Interviewer: The target is the bacterial serine/threonine-protein kinase HipA: MRRCEVYLHGIRAGMLTEEDNGEYTFTYDSSYLEKEDYPSVSLTLPLREEPYRSTVLFPFFFNMLSEGENRKLQSQLLHIDAEDDFGILLATARYDTIGAVTIKPVLP

The starting nanobody, numbered sequentially along its chain, is: EVQLVESGGGLVQPGRSLTLSCAASGFTFSDYQMGWYRQAPGKQRELVAAITLVRAGYIDSVRGRFTISRDNAKNSIYLQMNSLRPEDTALYYCARLEWRGGGLLEADYWGQGTQVTVSS

Predicted structure:
């Protein structure tokens, strides 16, 4: 099981989890949902209390990943399987982002 | 001031080898990823090889033929280019790299470049 904290504008919005079976869960923090003016992480992940579940990485996070030669180069430099979407997300999305969303891996 | 000075370019026949060098100054060299870009006439500059403190990576067209290495004591990186082909003809740039959003490696400083020409 691998997990990361998801921040929006520097505020922790929720938790993204890859289960051991490869399924994903995204859950907003209750404290984040209580704030009147806080936006959703994505239009595809509107604010709600119930966890989101998916058999594939949620499109918003998947679209943060590099493709083509850049992804191949990343996998070499980071020593991560080029097919490991979540591993690459954890290793790369914490760098300076163009968008407002940042990722912080939860270490074992 | 950051400076990157490439050397070792030249005219060579197909199938031959060259070693490019890049001397870096003006920053803490061991804190940074480094890379080699190339720009062929009429084409966009492309990253061909990159090196972190511990790992190297290559684009497909040069993997197996090119080797990037670094010597932190000399603040230098190198590109060993073997089995050169006419399509490797380009201006080769040393670059200091930063991780950007989405995990892209992008140059924030470039050298002036060294010309490699592969022709019979």
């Amino acid at each position: 099981m691998r997990r990361c904290e998801v921040y929006l504008h520097g505020i922790r919005a929720g938790m993204l989890t890859e289960e051991d079976n490869g399924e994903y869960t995204f859950t907003y923090d209750s404290s984040y949902l209580e704030k009147e003016d806080y936006p959703s992480v994505s239009l595809t992940l509107p604010l709600r209390e119930e966890p989101y579940r998916s058999t594939v990485l949620f499109p918003f996070f998947f679209n943060m990943l590099s493709e083509g030669e850049n992804r191949k180069l990343q996998s070499q430099l980071l020593h991560i399987d080029a097919e490991d979407d979540f591993g690459i997300l954890l290793a790369t999305a914490r760098y300076d982002t163009i968008g407002a969303v940042t990722i912080k891996p939860v270490l074992p | 001031e950051v400076q990157l000075v490439e050397s070792g370019g030249g005219l060579v026949q197909p199938g031959r080898s060259l070693t490019l060098s890049c001397a870096a100054s003006g920053f803490t060299f061991s804190d940074y990823q480094m890379g080699w870009y190339r720009q062929a006439p009429g084409k966009q500059r492309e990253l061909v090889a990159a090196i972190t403190l511990v790992r190297a990576g290559y684009i497909d067209s040069v993997r197996g033929r090119f080797t990037i290495s670094r010597d932190n004591a000399k603040n230098s990186i190198y590109l060993q280019m073997n089995s050169l082909r006419p399509e490797d003809t380009a201006l080769y740039y040393c670059a200091r790299l930063e991780w950007r959003g989405g995990g892209l490696l992008e140059a924030d400083y470039w050298g002036q470049g060294t010309q490699v020409t592969v022709s019979s």

Designer: Every structure and every effect on binding here comes from computation rather than experiment.

Interviewer: The first round combines I51V, R55Y and G103A in the nanobody. What happens?

Designer: The variant ranks worse than the start. In CDR2, I51 has no stable contact and R55 rests against target L77 and H79; in CDR3, the G103 backbone hydrogen-bonds to target Q74. The variant cannot be placed reliably, and no single substitution can be blamed.

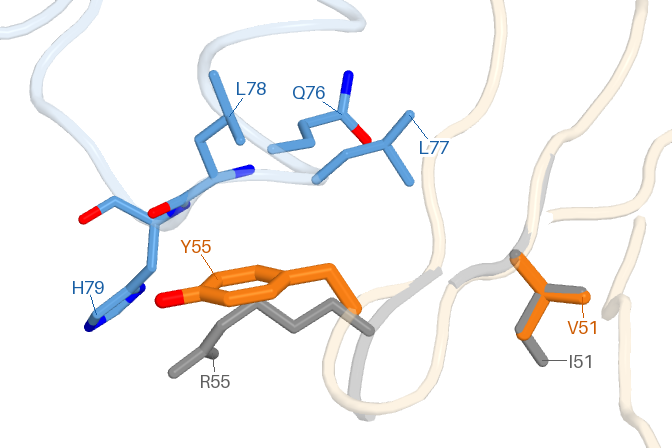
R55Y and I51V overlaid on the earlier pose near target Q76, L77, L78 and H79, with old side chains gray, new ones orange and target residues blue. In every panel, a dashed line is a polar contact in that particular model; the text follows the consensus of the predictions, so the two can differ.

Interviewer: What about G103Q alone?

Designer: It is disfavored by the calculation, with no dependable binding arrangement. Glycine may allow the close approach or backbone shape needed to bond with target Q74.

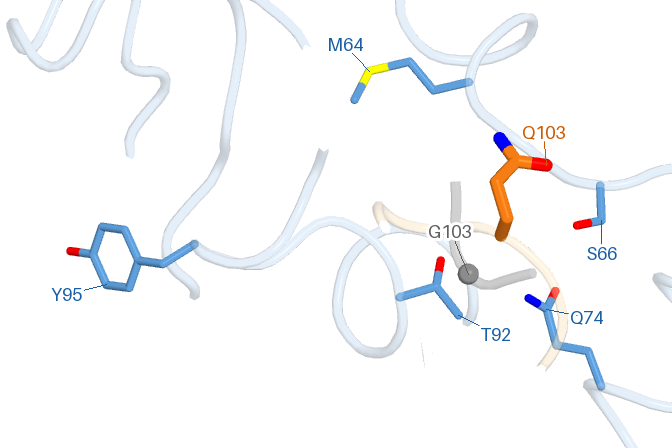
G103Q with target M64, S66, Q74, T92 and Y95.

Interviewer: And G57D, in CDR2?

Designer: That ranks far worse. G57 just grazes target L73, Q76 and L77, and the variant's placement is uncertain. A charged side chain probably fits poorly beside those helical leucines.

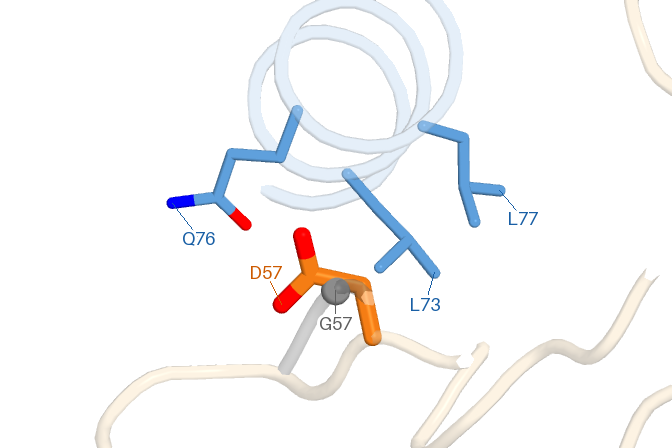
G57D beside target L73, Q76 and L77.

Interviewer: How does G101S fare in CDR3?

Designer: About the same as the start, which remains the baseline. A backbone-to-backbone hydrogen bond with target D96 gives way to serine packing against D96 and T97, apparently an even trade.

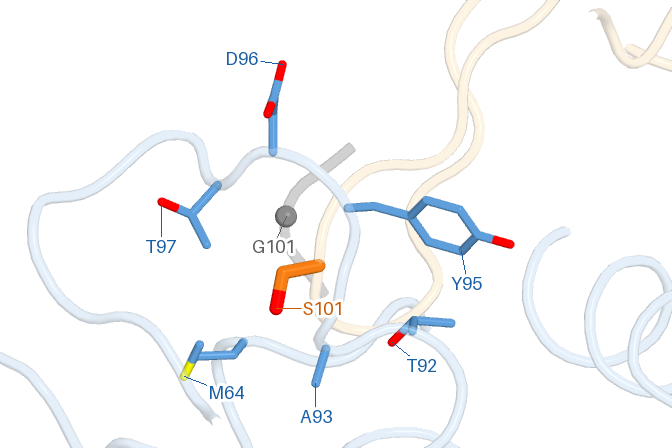
G101S near target Y95, D96 and T97, with the old binder overlaid on the new pose.

Interviewer: What does A50L do?

Designer: The ranking hardly moves, so it is not kept. This CDR2 alanine only brushes target L73 and L77, whereas leucine packs against L77 and L78. The nanobody also sits differently, so this is more than simply filling a gap.

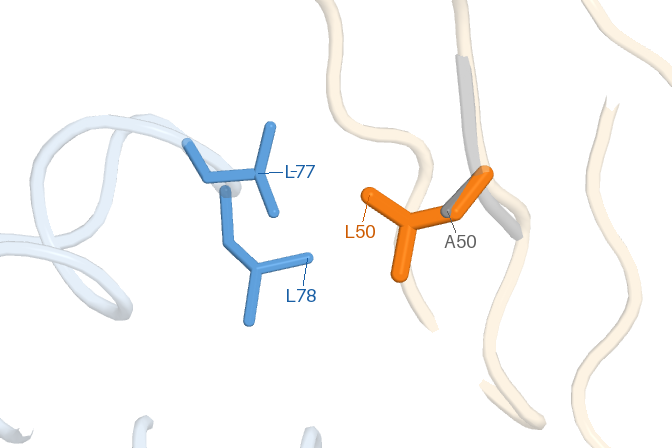
A50L near target L77 and L78, with the old binder overlaid on the new pose.

Interviewer: And G102I, in CDR3?

Designer: The modelled interaction gets stronger, and this becomes the baseline. Glycine's backbone bonds to target S66 and Q74 are replaced by isoleucine packing against M64 and D96. Binder G103 picks up the S66 bond, while binder W99 leaves target L77 for Q74 and T92. Burying a hydrophobic side chain against methionine plausibly helps.

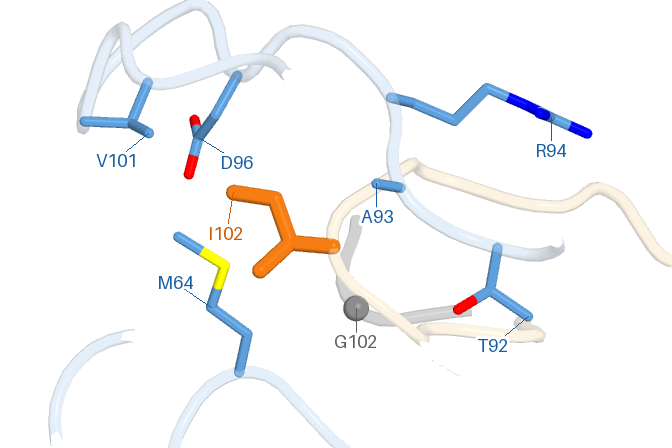
G102I among target M64, T92, A93 and D96.

Interviewer: What happens with L104R added?

Designer: It is superior by the score and is carried forward. Neither the baseline's leucine nor the new arginine makes a lasting target contact from this CDR3 position, so the contacts don't explain the gain.

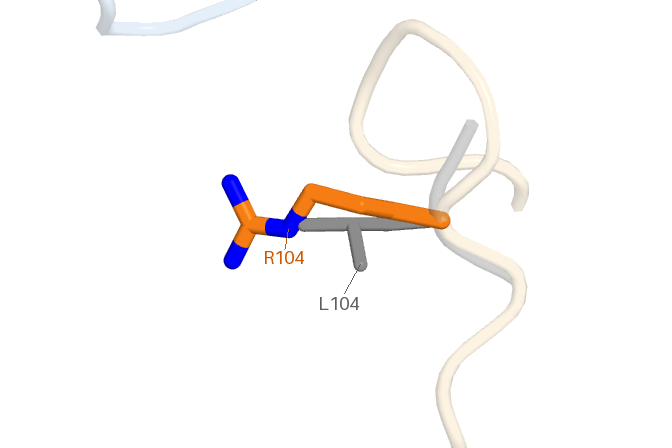
L104R, with no target residue near enough to draw.

Interviewer: How about G103K?

Designer: It is predicted to destabilize the complex greatly. Lysine keeps the backbone bonds to target S66 and Q74, loses the one to T92, bonds to the N63 backbone and packs against M64 and L65. Its neighbors gain some contacts, but binder W99, I102 and L105 lose target T92, I103 and Q74, respectively. Accommodating lysine seems to disturb the loop's fit.

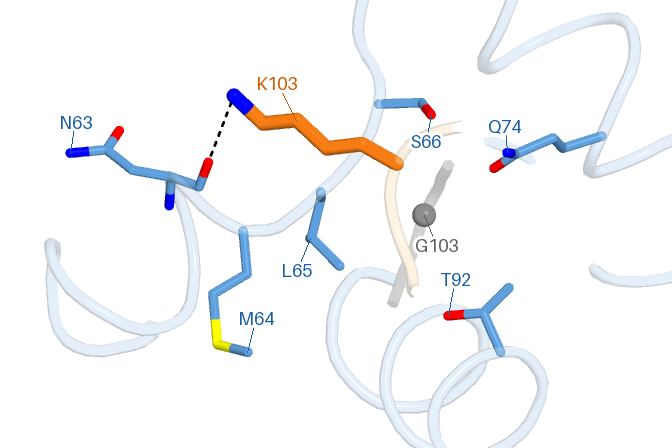
G103K with target N63, M64, L65, S66, Q74 and T92.

Interviewer: The next round combines Q33I, I51V and A56H. How does it rank?

Designer: Better, and all three join the baseline. Position 33, in CDR1, has no consistent contact either way. Before and after, position 51 only skims target L77, and position 56 skims Q76 and L77. The contacts offer no explanation, and the credit cannot be assigned.

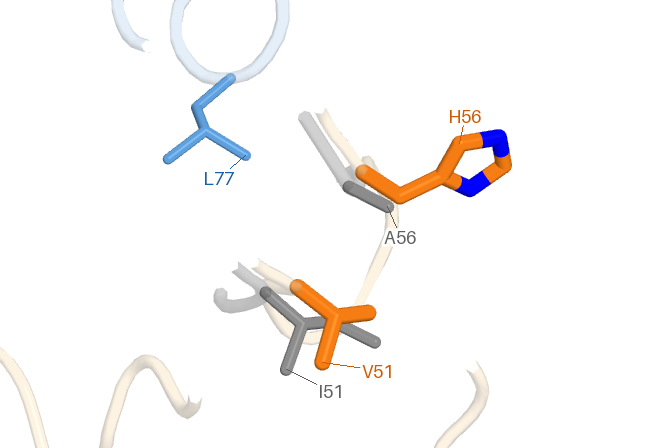
A56H and I51V near target L77.

Interviewer: What about Y58P, R100K and G103D together?

Designer: The calculation strongly disfavors them and finds no reliable placement. In the baseline, the Y58 backbone bonds to target Q76, R100 grazes target Y95, and G103 bonds to target S66, Q74 and T92. Proline could disrupt the backbone bonding and aspartate could crowd the loop, but their effects aren't separated.

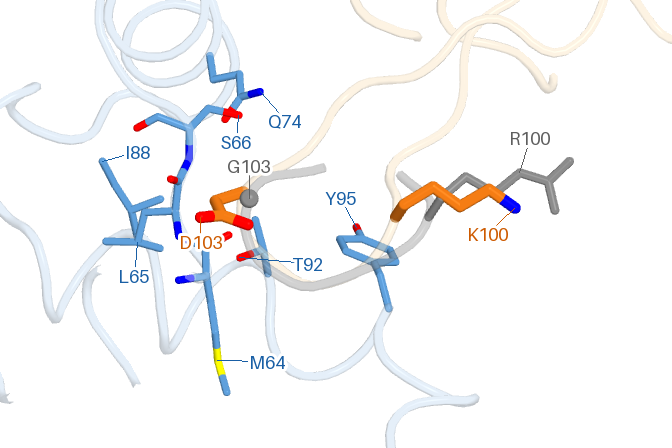
G103D and R100K overlaid on the earlier pose near target S66, Q74, T92 and Y95.

Interviewer: And R55Y with R100Y and G101D?

Designer: Far inferior by the score, with no trustworthy pose. Baseline R55 packs against target L77 and H79 and hydrogen-bonds to the latter. R100 lightly touches target Y95, as G101 does T92, Y95 and D96. An aspartate near D96 might be repelled, though either tyrosine could also contribute.

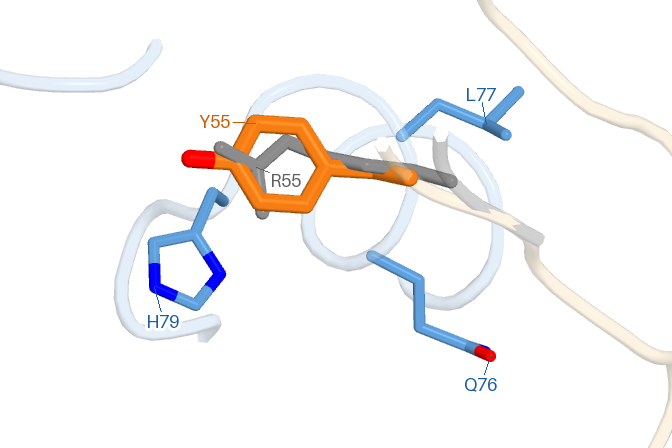
R55Y beside target Q76, L77 and H79.

Interviewer: What does R55H do by itself?

Designer: It ranks about level, and the baseline keeps arginine. Histidine preserves the packing against target L77 and H79 without the hydrogen bond, suggesting that this bond adds little.

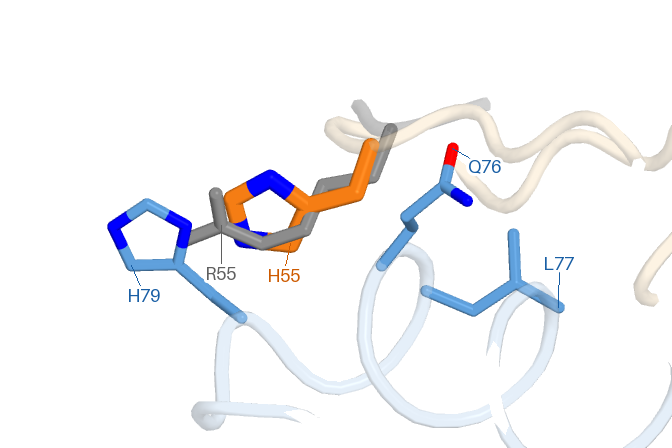
R55H beside target Q76, L77 and H79.

Interviewer: And I102H?

Designer: The modelled interaction gets much weaker. Isoleucine by now nestles among target M64, L89, A93, D96 and I103. Histidine contacts T97 instead, and binder G103 loses its bond to target Q74. This largely hydrophobic pocket probably suits an aliphatic side chain better than a polar ring.

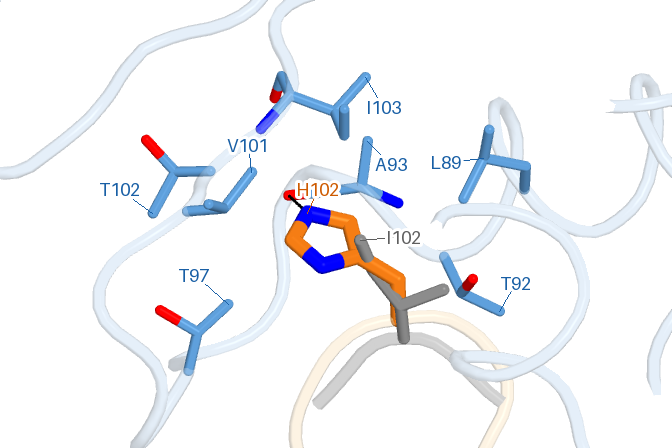
I102H with target L89, A93, T97 and I103.

Interviewer: How does R100K fare alone?

Designer: The ranking is essentially unchanged, so arginine stays. Both long, positive side chains barely reach target Y95. This suggests that R100K was not the main problem when combined with Y58P and G103D.

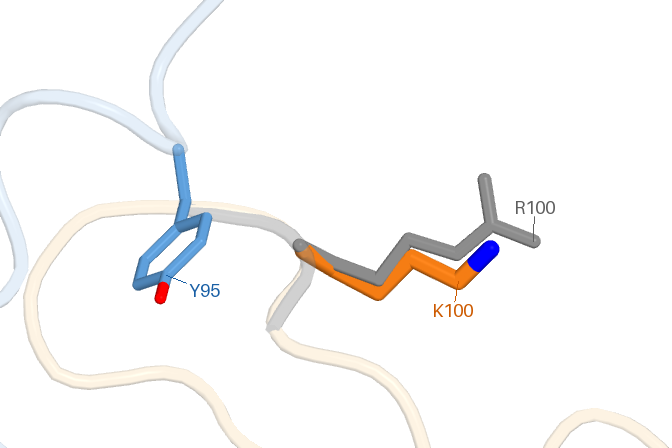
R100K near target Y95.

Interviewer: Then what about H56A, R100K and G103F?

Designer: That set ranks far worse. Position 56 still skims target Q76 and L77, while position 100 loses its faint contact with Y95. Phenylalanine packs widely, including against target L65, L78 and I88, but the backbone bond to Q74 disappears. G103F is a plausible cause, although this round doesn't isolate it.

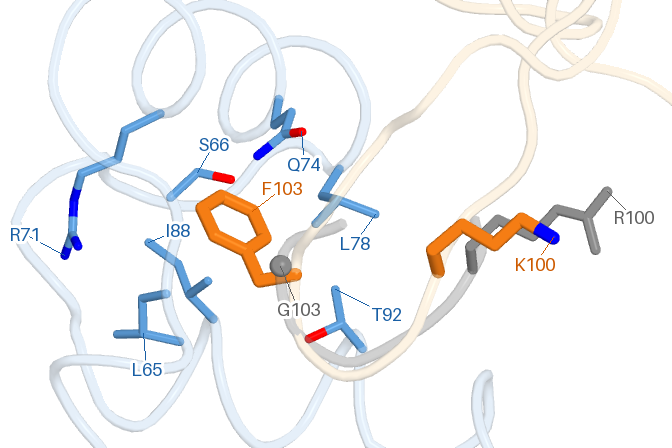
G103F and R100K with target L65, S66, Q74, L78, I88 and T92.

Interviewer: What comes of R55S, Y58S and W99Y?

Designer: They are heavily disfavored by the calculation, leaving the binding arrangement unresolved. Baseline W99 lies against target Q74, L78, T92 and Y95, while R55 and Y58 engage target Q76, L77 and H79. Shrinking all three may remove too much supporting surface.

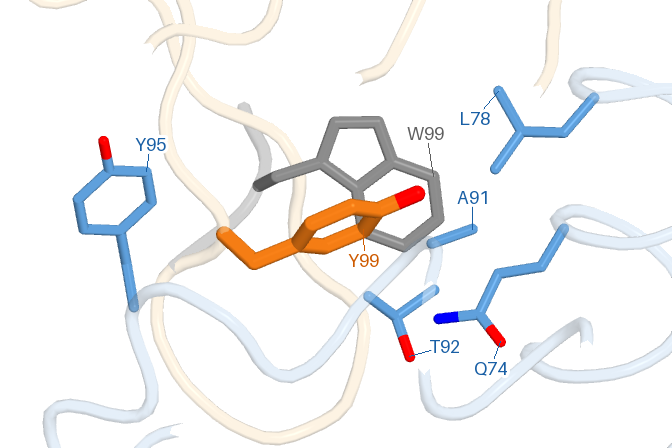
W99Y among target Q74, L78, T92 and Y95.

Interviewer: And Y58D alone?

Designer: It ranks far worse and has no convincing placement. Tyrosine bonds to target Q76 through its backbone, which aspartate could also do, so that contact doesn't explain it. The ring may support CDR2, or negative charge may be unwelcome here.

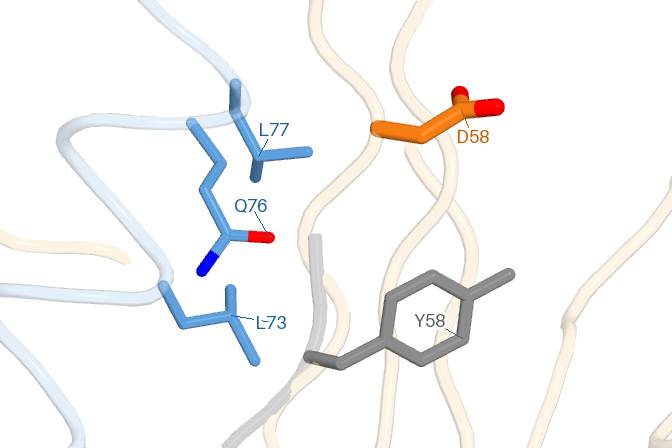
Y58D overlaid on the earlier pose near target L73, Q76 and L77.

Interviewer: How about T52Y, W99I and L105S?

Designer: Together they are predicted to destabilize the complex severely. Position 52 goes from packing against target L77 to grazing it, position 99 retains only target L78, and position 105 trades target Q74 for a faint touch on N70. The nanobody shifts, and its I102 leaves target M64, L89 and A93 for Q74 and L77. A new bond from binder R63 to target Q76 apparently cannot offset the lost packing.

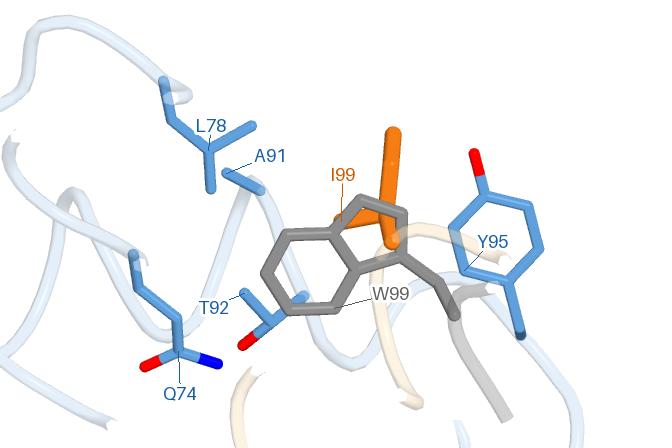
W99I among target Q74, L78, T92 and Y95.

Interviewer: Which design ranks best overall?

Designer: The one carrying Q33I, I51V, A56H, G102I and L104R. It ranks far better than the start, and its predicted interface is moderately confident. Its sequence is: EVQLVESGGGLVQPGRSLTLSCAASGFTFSDYIMGWYRQAPGKQRELVAAVTLVRHGYIDSVRGRFTISRDNAKNSIYLQMNSLRPEDTALYYCARLEWRGIGRLEADYWGQGTQVTVSS

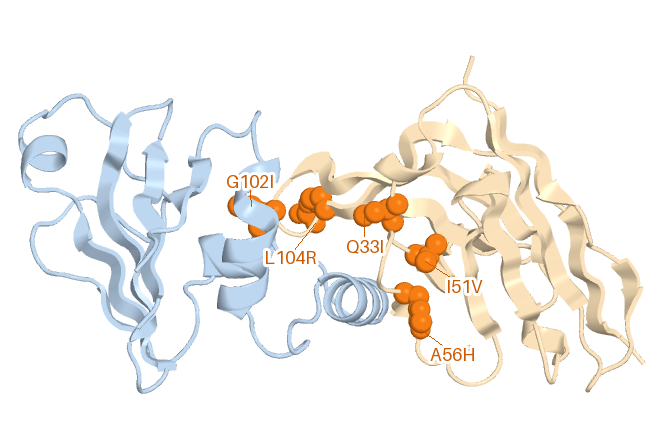
The whole final complex, with the target pale blue, the binder pale orange and side chains that differ from the start as orange spheres.

Interviewer: So what does this target want from a binder?

Designer: The predictions favor a CDR3 with isoleucine at 102, in the pocket around target M64, L89 and A93, followed by glycine, whose backbone bonds to target S66, Q74 and T92. Alongside them, the large aromatic W99 covers target L78 and Y95, and L105 meets target Q74.

In CDR2, they favor glycine at 57, tyrosine at 58, and arginine or histidine at 55 against target L77 and H79, with binder A50 and T52 also resting on L77. Binder L47 against target L73, I59 against target E69, and the D60 salt bridge to target K72 complete the interface, though no round varies them.

They argue against aspartate at 57 or 58, histidine at 102 and replacing glycine at 103, even when a larger side chain adds contacts.